Student: The target is peptidyl-tRNA hydrolase: MKQVIAARTDIGMGQGKLAAQVAHASLKAYEHTDDRAQRQWKQQGQKKVVVKASGERELYQIAEEAKAKGLPSGLIEDAGHTQLEPGTPTAVAVGPAADADVDEITGDLPLF

The starting antibody Fv, numbered sequentially along each chain, is: VH: QVQLVQSGAEVKKPGSSVKVSCKASGYNFTHYTINWVRQAPGQGLEYLGIIFIFRDRENYNEKFKGRVTITADKSTSTAYMELSSLRSEDTAVYYCARVRALSPDDEEEKSVWGQGTMVTVSS VL: DVVMTQSPLSLPVTLGQPASISCRSSQSLVYSNGNTHLYWFQQRPGQSPRRLIYQVSNRDSGVPDRFSGSGSGTDFTLKISRVEAEDVGVYYCMQFSGLRMTFGQGTKLEIK

Structure prediction before any mutation:
């Protein structure tokens, strides 16, 4: 099992902001995961992979693809505490779920 | 002006294939999905599948899995739907549609349907 | 898959009178972001469908204000406050969950 978090690279997030957005996305997708899958993923070491997304439309598409496959997902939007407009998406997590299912959505995205 | 213009009517024999084109204009083709829907004579609307243009990803109605193929050509802003192993029950009007946007900010924009393509499957 | 059930399937209405069409989904249509992906379409005789209402209650541009949508969760309603001759046609509710569109059976509105 794994979770993949796509974070956008087109808006110049600093390392701390990026890390926080990835963490937010990871938690949100986990909260949408059924209890049995949550326990399995935690017992297996909570494998996470962070990948690059090209912009907000790619984040939205990844979220919609995850929903189409019935996979847990979590899209994170900026709350307006930066120079970004409120509601600007910054990251999306897919999973935790079977590696093959997550890879069908995120497997072509470059690693951070 | 946002438009979806489909290819013309086709008459096909059972067991053959049909490929319907859907040319988009007046908007950024990659910012939206294209959906394919059909309507048999006197019947309701039936979903075939969707293409996510930006990443070139498809999702199909399981009923048509293995028979339907949806593609897009970004350079011509054209989506295609191909249905194989045609049966008489596949006689219908086939629509392409831009029903909703990928982004919430874009969803307020008007949906657009193609004019429809009549496909008649006759023995 | 989500099943959409419309009632009634045939709706004869006197000109100038109100009309109401019910749509029920087999599952909640509320997404994790709080949005409800429930749509209403009108198909006039011999024409392509057109969207009337998006996300339960928002009228598309050019849709008369005599059309209104309401509902939540699994139960939704399209109302026409005063039916006009141009309103003849078939009305479909549609849900968009996991990017799979599911249509109701349609409601044929006729002037009696």
């Amino acid at each position: 099992m794994k979770q993949v978090i796509a974070a956008r690279t087109d808006i110049g997030m600093g390392q701390g902001k990026l890390a926080a957005q990835v963490a937010h996305a990871s938690l949100k997708a986990y909260e949408h995961t059924d209890d049995r899958a949550q326990r399995q993923w935690k017992q297996q070491g909570q494998k996470k992979v962070v990948v690059k997304a090209s912009g907000e439309r790619e984040l939205y598409q990844i979220a919609e693809e995850a929903k189409a496959k019935g996979l847990p997902s979590g899209l994170i939007e900026d709350a307006g505490h930066t120079q970004l407009e409120p509601g600007t998406p910054t990251a999306v997590a897919v999973g935790p779920a079977a590696d093959a299912d997550v890879d069908e959505i995120t497997g072509d995205l470059p690693l951070f | 002006q946002v438009q979806l213009v489909q290819s013309g009517a086709e008459v096909k024999k059972p067991g053959s294939s049909v490929k319907v084109s859907c040319k988009a204009s007046g908007y950024n083709f990659t910012h939206y999905t294209i959906n394919w829907v059909r309507q048999a004579p006197g019947q309701g609307l039936e979903y075939l599948g969707i293409i996510f243009i930006f990443r070139d990803r498809e999702n199909y109605n399981e009923k048509f899995k293995g028979r339907v193929t949806i593609t897009a050509d970004k350079s011509t802003s054209t989506a295609y739907m191909e249905l194989s192993s045609l049966r008489s029950e596949d006689t219908a009007v086939y629509y392409c549609a831009r029903v909703r946007a990928l982004s919430p900010d874009d969803e307020e924009e008007k949906s657009v349907w193609g004019q429809g393509t009549m496909v008649t499957v006759s023995s | 898959d989500v099943v959409m059930t419309q009632s009634p399937l045939s709706l004869p209405v006197t000109l100038g009178q109100p009309a109401s069409i019910s749509c029920r989904s087999s599952q909640s249509l509320v997404y994790s972001n709080g949005n409800t992906h429930l749509y209403w379409f009108q198909q006039r005789p011999g024409q392509s469908p057109r969207r009337l209402i998006y996300q339960v209650s928002n009228r598309d541009s050019g849709v008369p204000d005599r059309f209104s949508g309401s509902g939540s969760g699994t139960d939704f309603t399209l109302k026409i406050s005063r039916v006009e001759a141009e309103d003849v046609g078939v009305y479909y509710c549609m849900q968009f969950s996991g990017l799979r569109m599911t249509f109701g059976q349609g409601t044929k509105l006729e002037i009696k």

Tutor: Every structure and outcome here comes from a predictive model, with no measurement of binding behind it.

Student: What happens with glycine in place of VL Ser32?

Tutor: The variant scores about level with its parent, the starting design. Ser32, in CDR-L1, only grazes the target's His32, and glycine makes no lasting contact, so there seems little to lose. Serine stays.

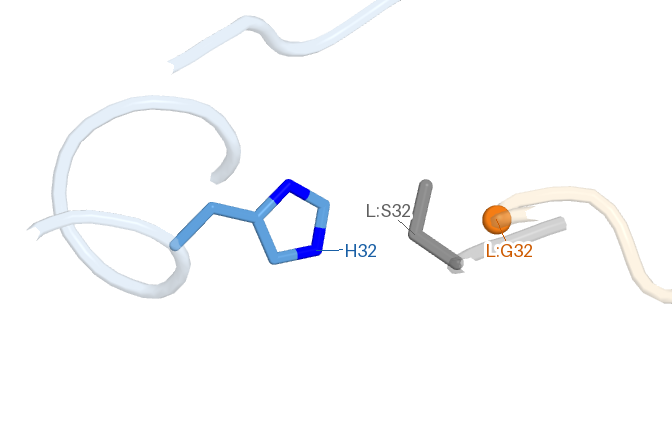
Glycine (orange) in place of VL Ser32 (gray), with the target's His32 (blue). In every panel, a dashed line is a polar contact in that particular model; the description keeps to bonds found in a majority of the models.

Student: And serine in place of VH Arg55?

Tutor: That scores far below the parent. This CDR-H2 arginine forms salt bridges with the target's Glu58, Glu65 and Asp108, lies against Glu58 and Gln61, and hydrogen-bonds to Gln61 and the Ile105 backbone. With serine, the antibody cannot be placed reliably, probably because a short, neutral side chain neither reaches nor balances that acidic cluster.

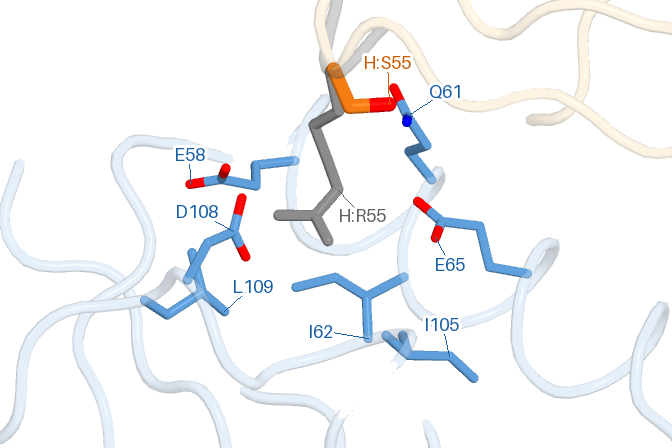
Serine in place of VH Arg55, overlaid on the parent's pose, with target residues including Glu58, Glu65 and Asp108.

Student: What about threonine in place of VL Ser32?

Tutor: It scores much like the parent, which is retained. Threonine rests against the target's His32, where serine only brushes it, but the closer contact brings no apparent benefit.

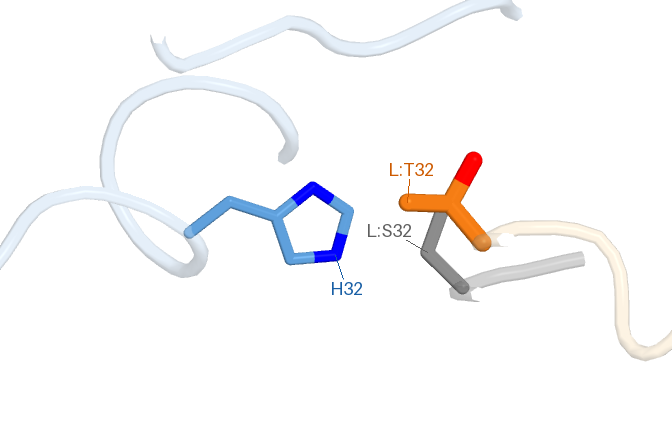
Threonine in place of VL Ser32, beside the target's His32.

Student: How does aspartate in place of VL Tyr31 fare?

Tutor: This variant scores above the parent and takes over that role. The CDR-L1 tyrosine lies against the target's Lys67, whereas aspartate hardly reaches it. Packing therefore doesn't explain the gain, though a negative charge near the lysine may help even without a salt bridge.

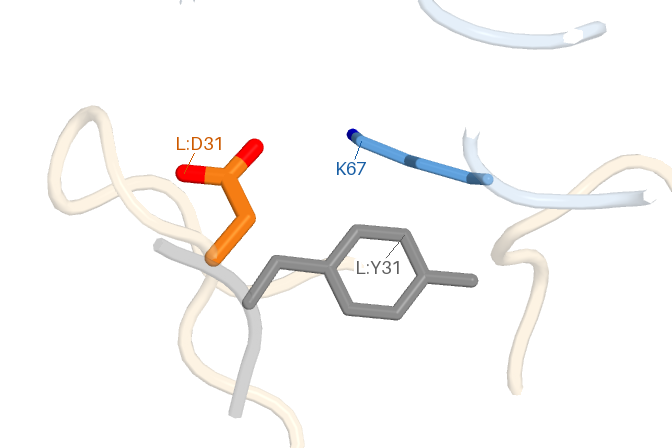
Aspartate in place of VL Tyr31, with the target's Lys67.

Student: What does glutamate in place of VH Arg55 do?

Tutor: It drops the design far below the parent. Arginine bridges the target's Glu58, Glu65 and Asp108, while the glutamate variant has no dependable pose. An acid would likely be repelled there, but since neutral serine also fares badly, losing arginine may be enough.

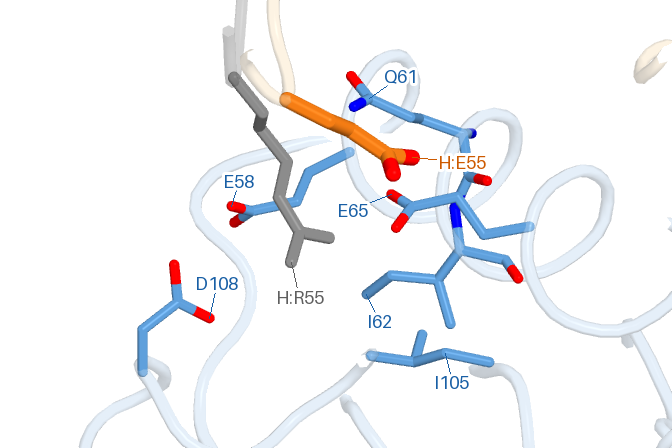
Glutamate in place of VH Arg55, overlaid on the parent's pose, with target residues including Glu58, Glu65 and Asp108.

Student: And phenylalanine in place of VL Leu99?

Tutor: The two score about the same, so leucine stays. Either side chain at this CDR-L3 position sits against the target's Glu64 and Ala68, suggesting room for a larger hydrophobic group. New contacts from VH Phe54 to the target's Arg57 and from VH Arg55 to its Ile62 make no evident difference.

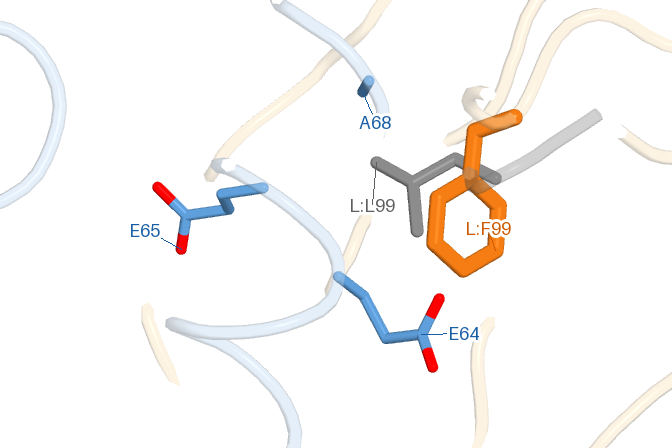
Phenylalanine in place of VL Leu99, with the target's Glu64, Glu65 and Ala68.

Student: What about aspartate in place of VL Leu99?

Tutor: That one scores below the parent. Leucine's packing against the target's Glu64 and Ala68 gives way to glancing contact with Lys67 and Ala68. A few contacts form elsewhere, but VH Ser103 loses a hydrogen bond to the target's Glu56. Aspartate probably covers this helix surface poorly, and it brings negative charge toward Glu64.

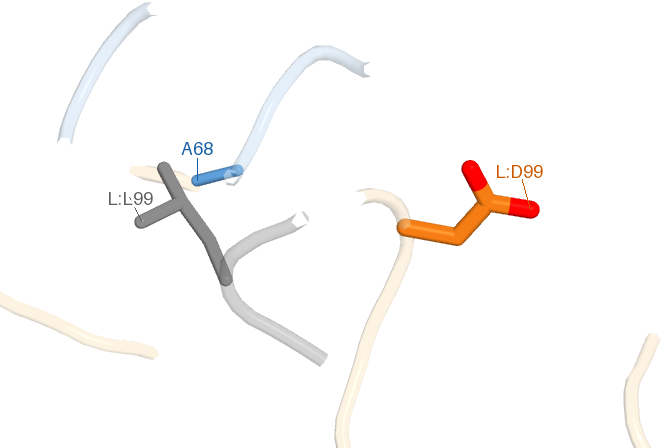
Aspartate in place of VL Leu99, with the parent overlaid on the new pose and the target's Ala68.

Student: How does arginine in place of VL Ser32 compare?

Tutor: It comes in below the parent. Serine skims the target's Lys28 and His32, while arginine leans on His32. Among other shifts, VL Leu99 loses its contact with the target's Glu64, and VH Ser103 its bond to Glu56. A long, positive side chain may unsettle the fit near Lys28.

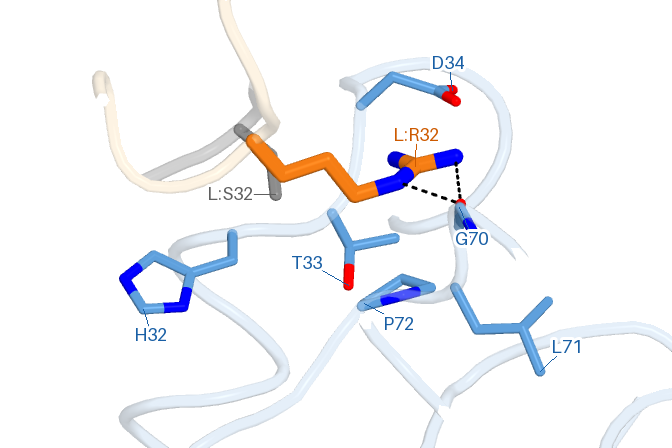
Arginine in place of VL Ser32, with the parent overlaid on the new pose and target residues including His32, Thr33 and Asp34.

Student: And methionine in place of VL Leu99?

Tutor: Methionine scores above the parent and is carried forward with VL Asp31. It keeps leucine's contacts with the target's Glu64 and Ala68, adds Glu65, and hydrogen-bonds to Glu64 through the backbone. Its flexible, unbranched side chain plausibly follows the helix more closely. Elsewhere, VH Arg55 meets the target's Ile62 and VL Asn33 its Glu77, although VH Arg57 gives up a hydrogen bond to the target's Glu104 backbone.

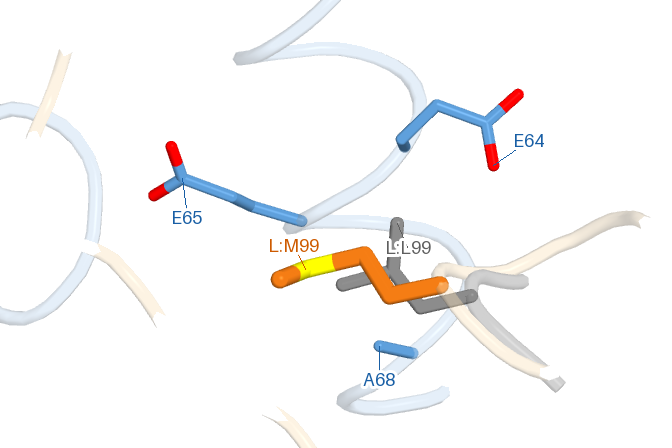
Methionine in place of VL Leu99, with the target's Glu64, Glu65 and Ala68.

Student: What comes of lysine in place of VL Ser32?

Tutor: The variant scores below the parent. Ser32 now has a backbone hydrogen bond to the target's Lys28, which lysine trades for contact with His32. VL Asn33 also loses its bond to the target's Leu75 backbone, though hydrogen bonds appear elsewhere. Threonine touches His32 without penalty in the starting design, so the likelier problem is the length or charge that lysine shares with arginine.

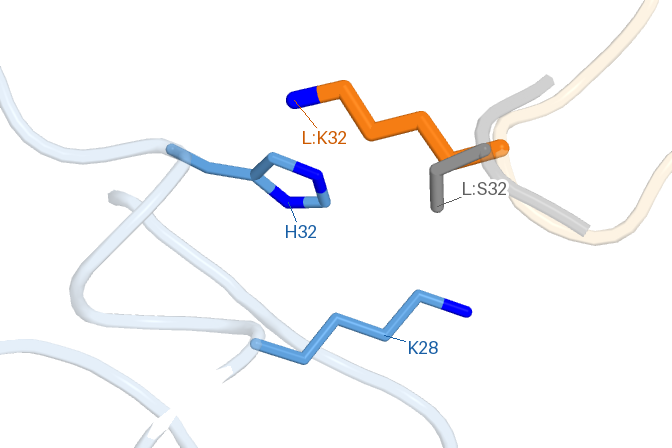
Lysine in place of VL Ser32, with the target's Lys28 and His32.

Student: What about threonine in place of VH Ile53?

Tutor: It scores below the parent. Neither residue holds a contact with the target, so the cause is probably indirect. Nearby VH Arg55 stops packing against the target's Gln61 and Ile62, which suggests that isoleucine helps keep CDR-H2 in shape.

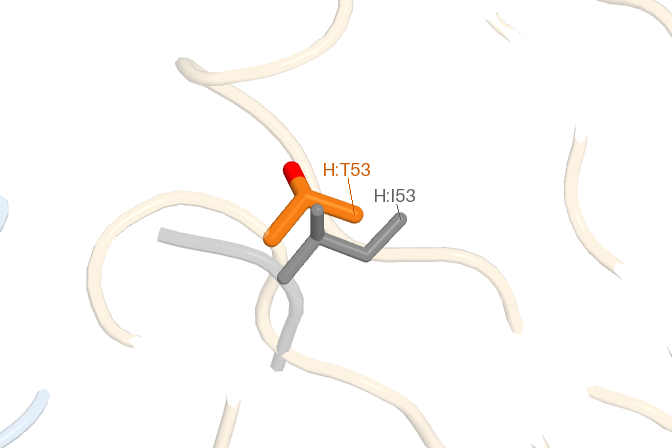
Threonine in place of VH Ile53, with no target residue near enough to draw.

Student: And lysine in place of VH Arg57?

Tutor: This mutation puts the design below the parent. The CDR-H2 arginine forms salt bridges with the target's Glu65 and Asp108. Lysine keeps the Asp108 bridge and hydrogen-bonds to the Glu104 backbone, but only packs against Glu65. Charge alone seems insufficient: arginine's broad guanidinium group may be better at spanning both acids.

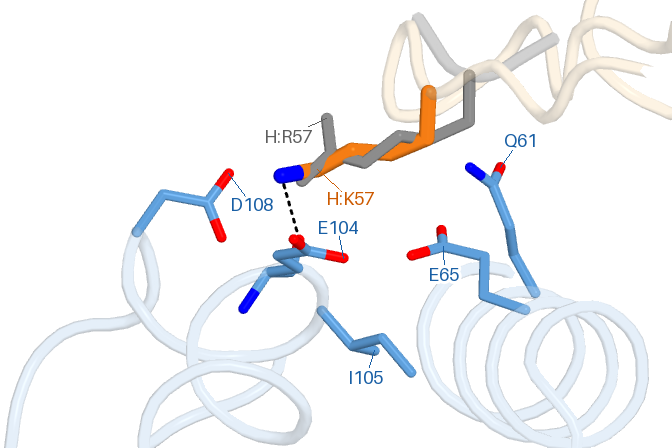
Lysine in place of VH Arg57, with target residues including Glu65, Glu104 and Asp108.

Student: How does serine in place of VL Met99 do?

Tutor: Serine scores below methionine. It makes only faint contact with the target's Ala68, giving up the packing along Glu64 and Glu65 and the backbone hydrogen bond. Together with the aspartate result, this suggests the site prefers a sizeable nonpolar side chain.

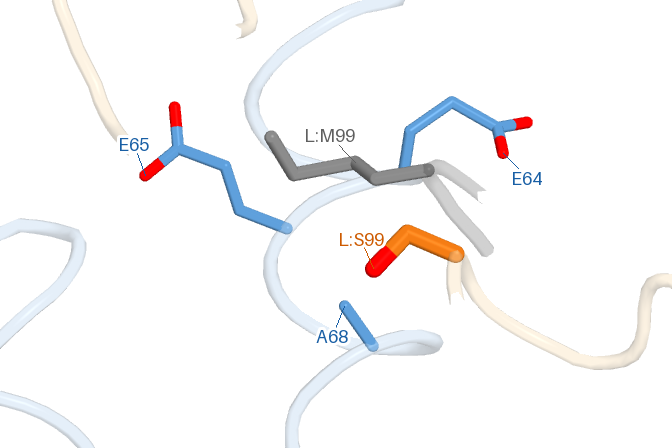
Serine in place of VL Met99, with the target's Glu64, Glu65 and Ala68.

Student: What happens with proline in place of VL Arg100?

Tutor: The design scores below the parent. Neither residue engages the target steadily, but proline restricts the backbone and may reshape CDR-L3 beside Met99. VL Ser32 and Asn33 lose their hydrogen bonds to the target's Lys28 and Leu75, and the other chain's VH Arg100 comes close to the like-charged target Lys67.

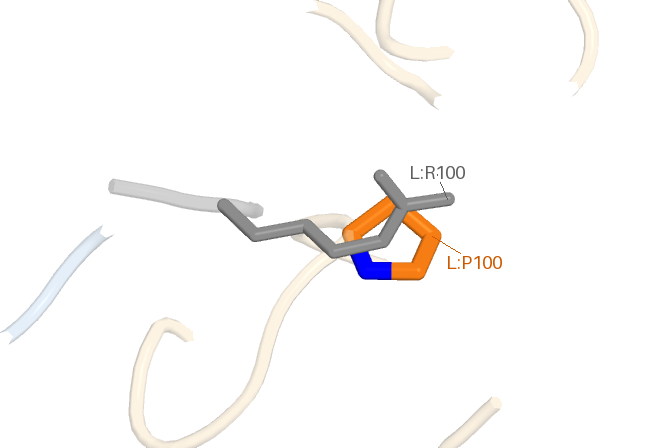
Proline in place of VL Arg100, with the parent overlaid on the new pose and no target residue near enough to draw.

Student: And leucine in place of VH Ala101?

Tutor: That lands far below the parent. This CDR-H3 position has no stable target contact with either residue, yet the antibody shifts on the target. VH Leu102 leaves the target's Arg57, and VH Ser103 loses its bond to Glu56 and its packing with Tyr60, while VH Phe52 and Phe54 pick up contacts. The added bulk may push the loop out of position.

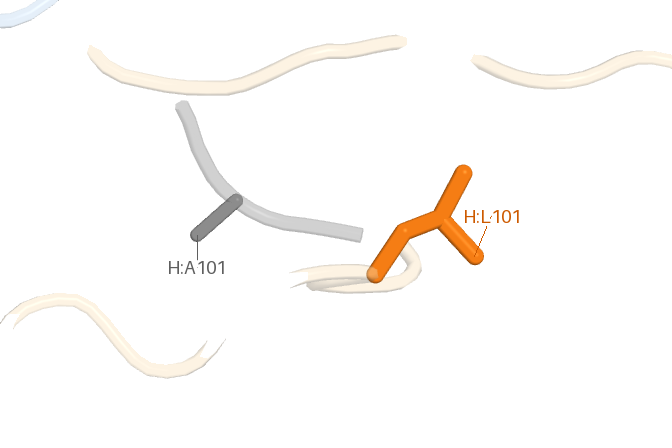
Leucine in place of VH Ala101, with the parent overlaid on the new pose and no target residue near enough to draw.

Student: Which design is best overall?

Tutor: The one with aspartate in place of VL Tyr31 and methionine in place of VL Leu99. It scores far above the start, and its interface is predicted with moderate confidence: VH: QVQLVQSGAEVKKPGSSVKVSCKASGYNFTHYTINWVRQAPGQGLEYLGIIFIFRDRENYNEKFKGRVTITADKSTSTAYMELSSLRSEDTAVYYCARVRALSPDDEEEKSVWGQGTMVTVSS VL: DVVMTQSPLSLPVTLGQPASISCRSSQSLVDSNGNTHLYWFQQRPGQSPRRLIYQVSNRDSGVPDRFSGSGSGTDFTLKISRVEAEDVGVYYCMQFSGMRMTFGQGTKLEIK

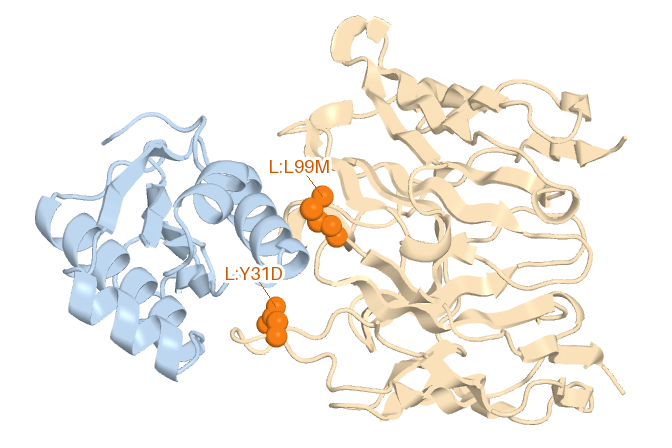
The final complex, with the target pale blue, the binder pale orange, and VL Asp31 and Met99 as orange spheres.

Student: So what does this target want from a binder?

Tutor: The predictions favor arginines at VH 55 and 57, facing the target's acidic patch of Glu58, Glu65 and Asp108. At VL 99 they favor a sizeable nonpolar side chain against the target's Glu64 and Ala68, with methionine the best of those tried. They also prefer aspartate over tyrosine at VL 31, near the target's Lys67, and a small neutral residue at VL 32. VH Phe52, Phe54 and CDR-H3 supply further contacts, though no variant tests those contacting residues directly.

They disfavor serine or glutamate at VH 55, even lysine at VH 57, short polar residues at VL 99 and long positive ones at VL 32. They also favor keeping VH Ile53, VH Ala101 and VL Arg100, which make no steady contact but may position the loops that do.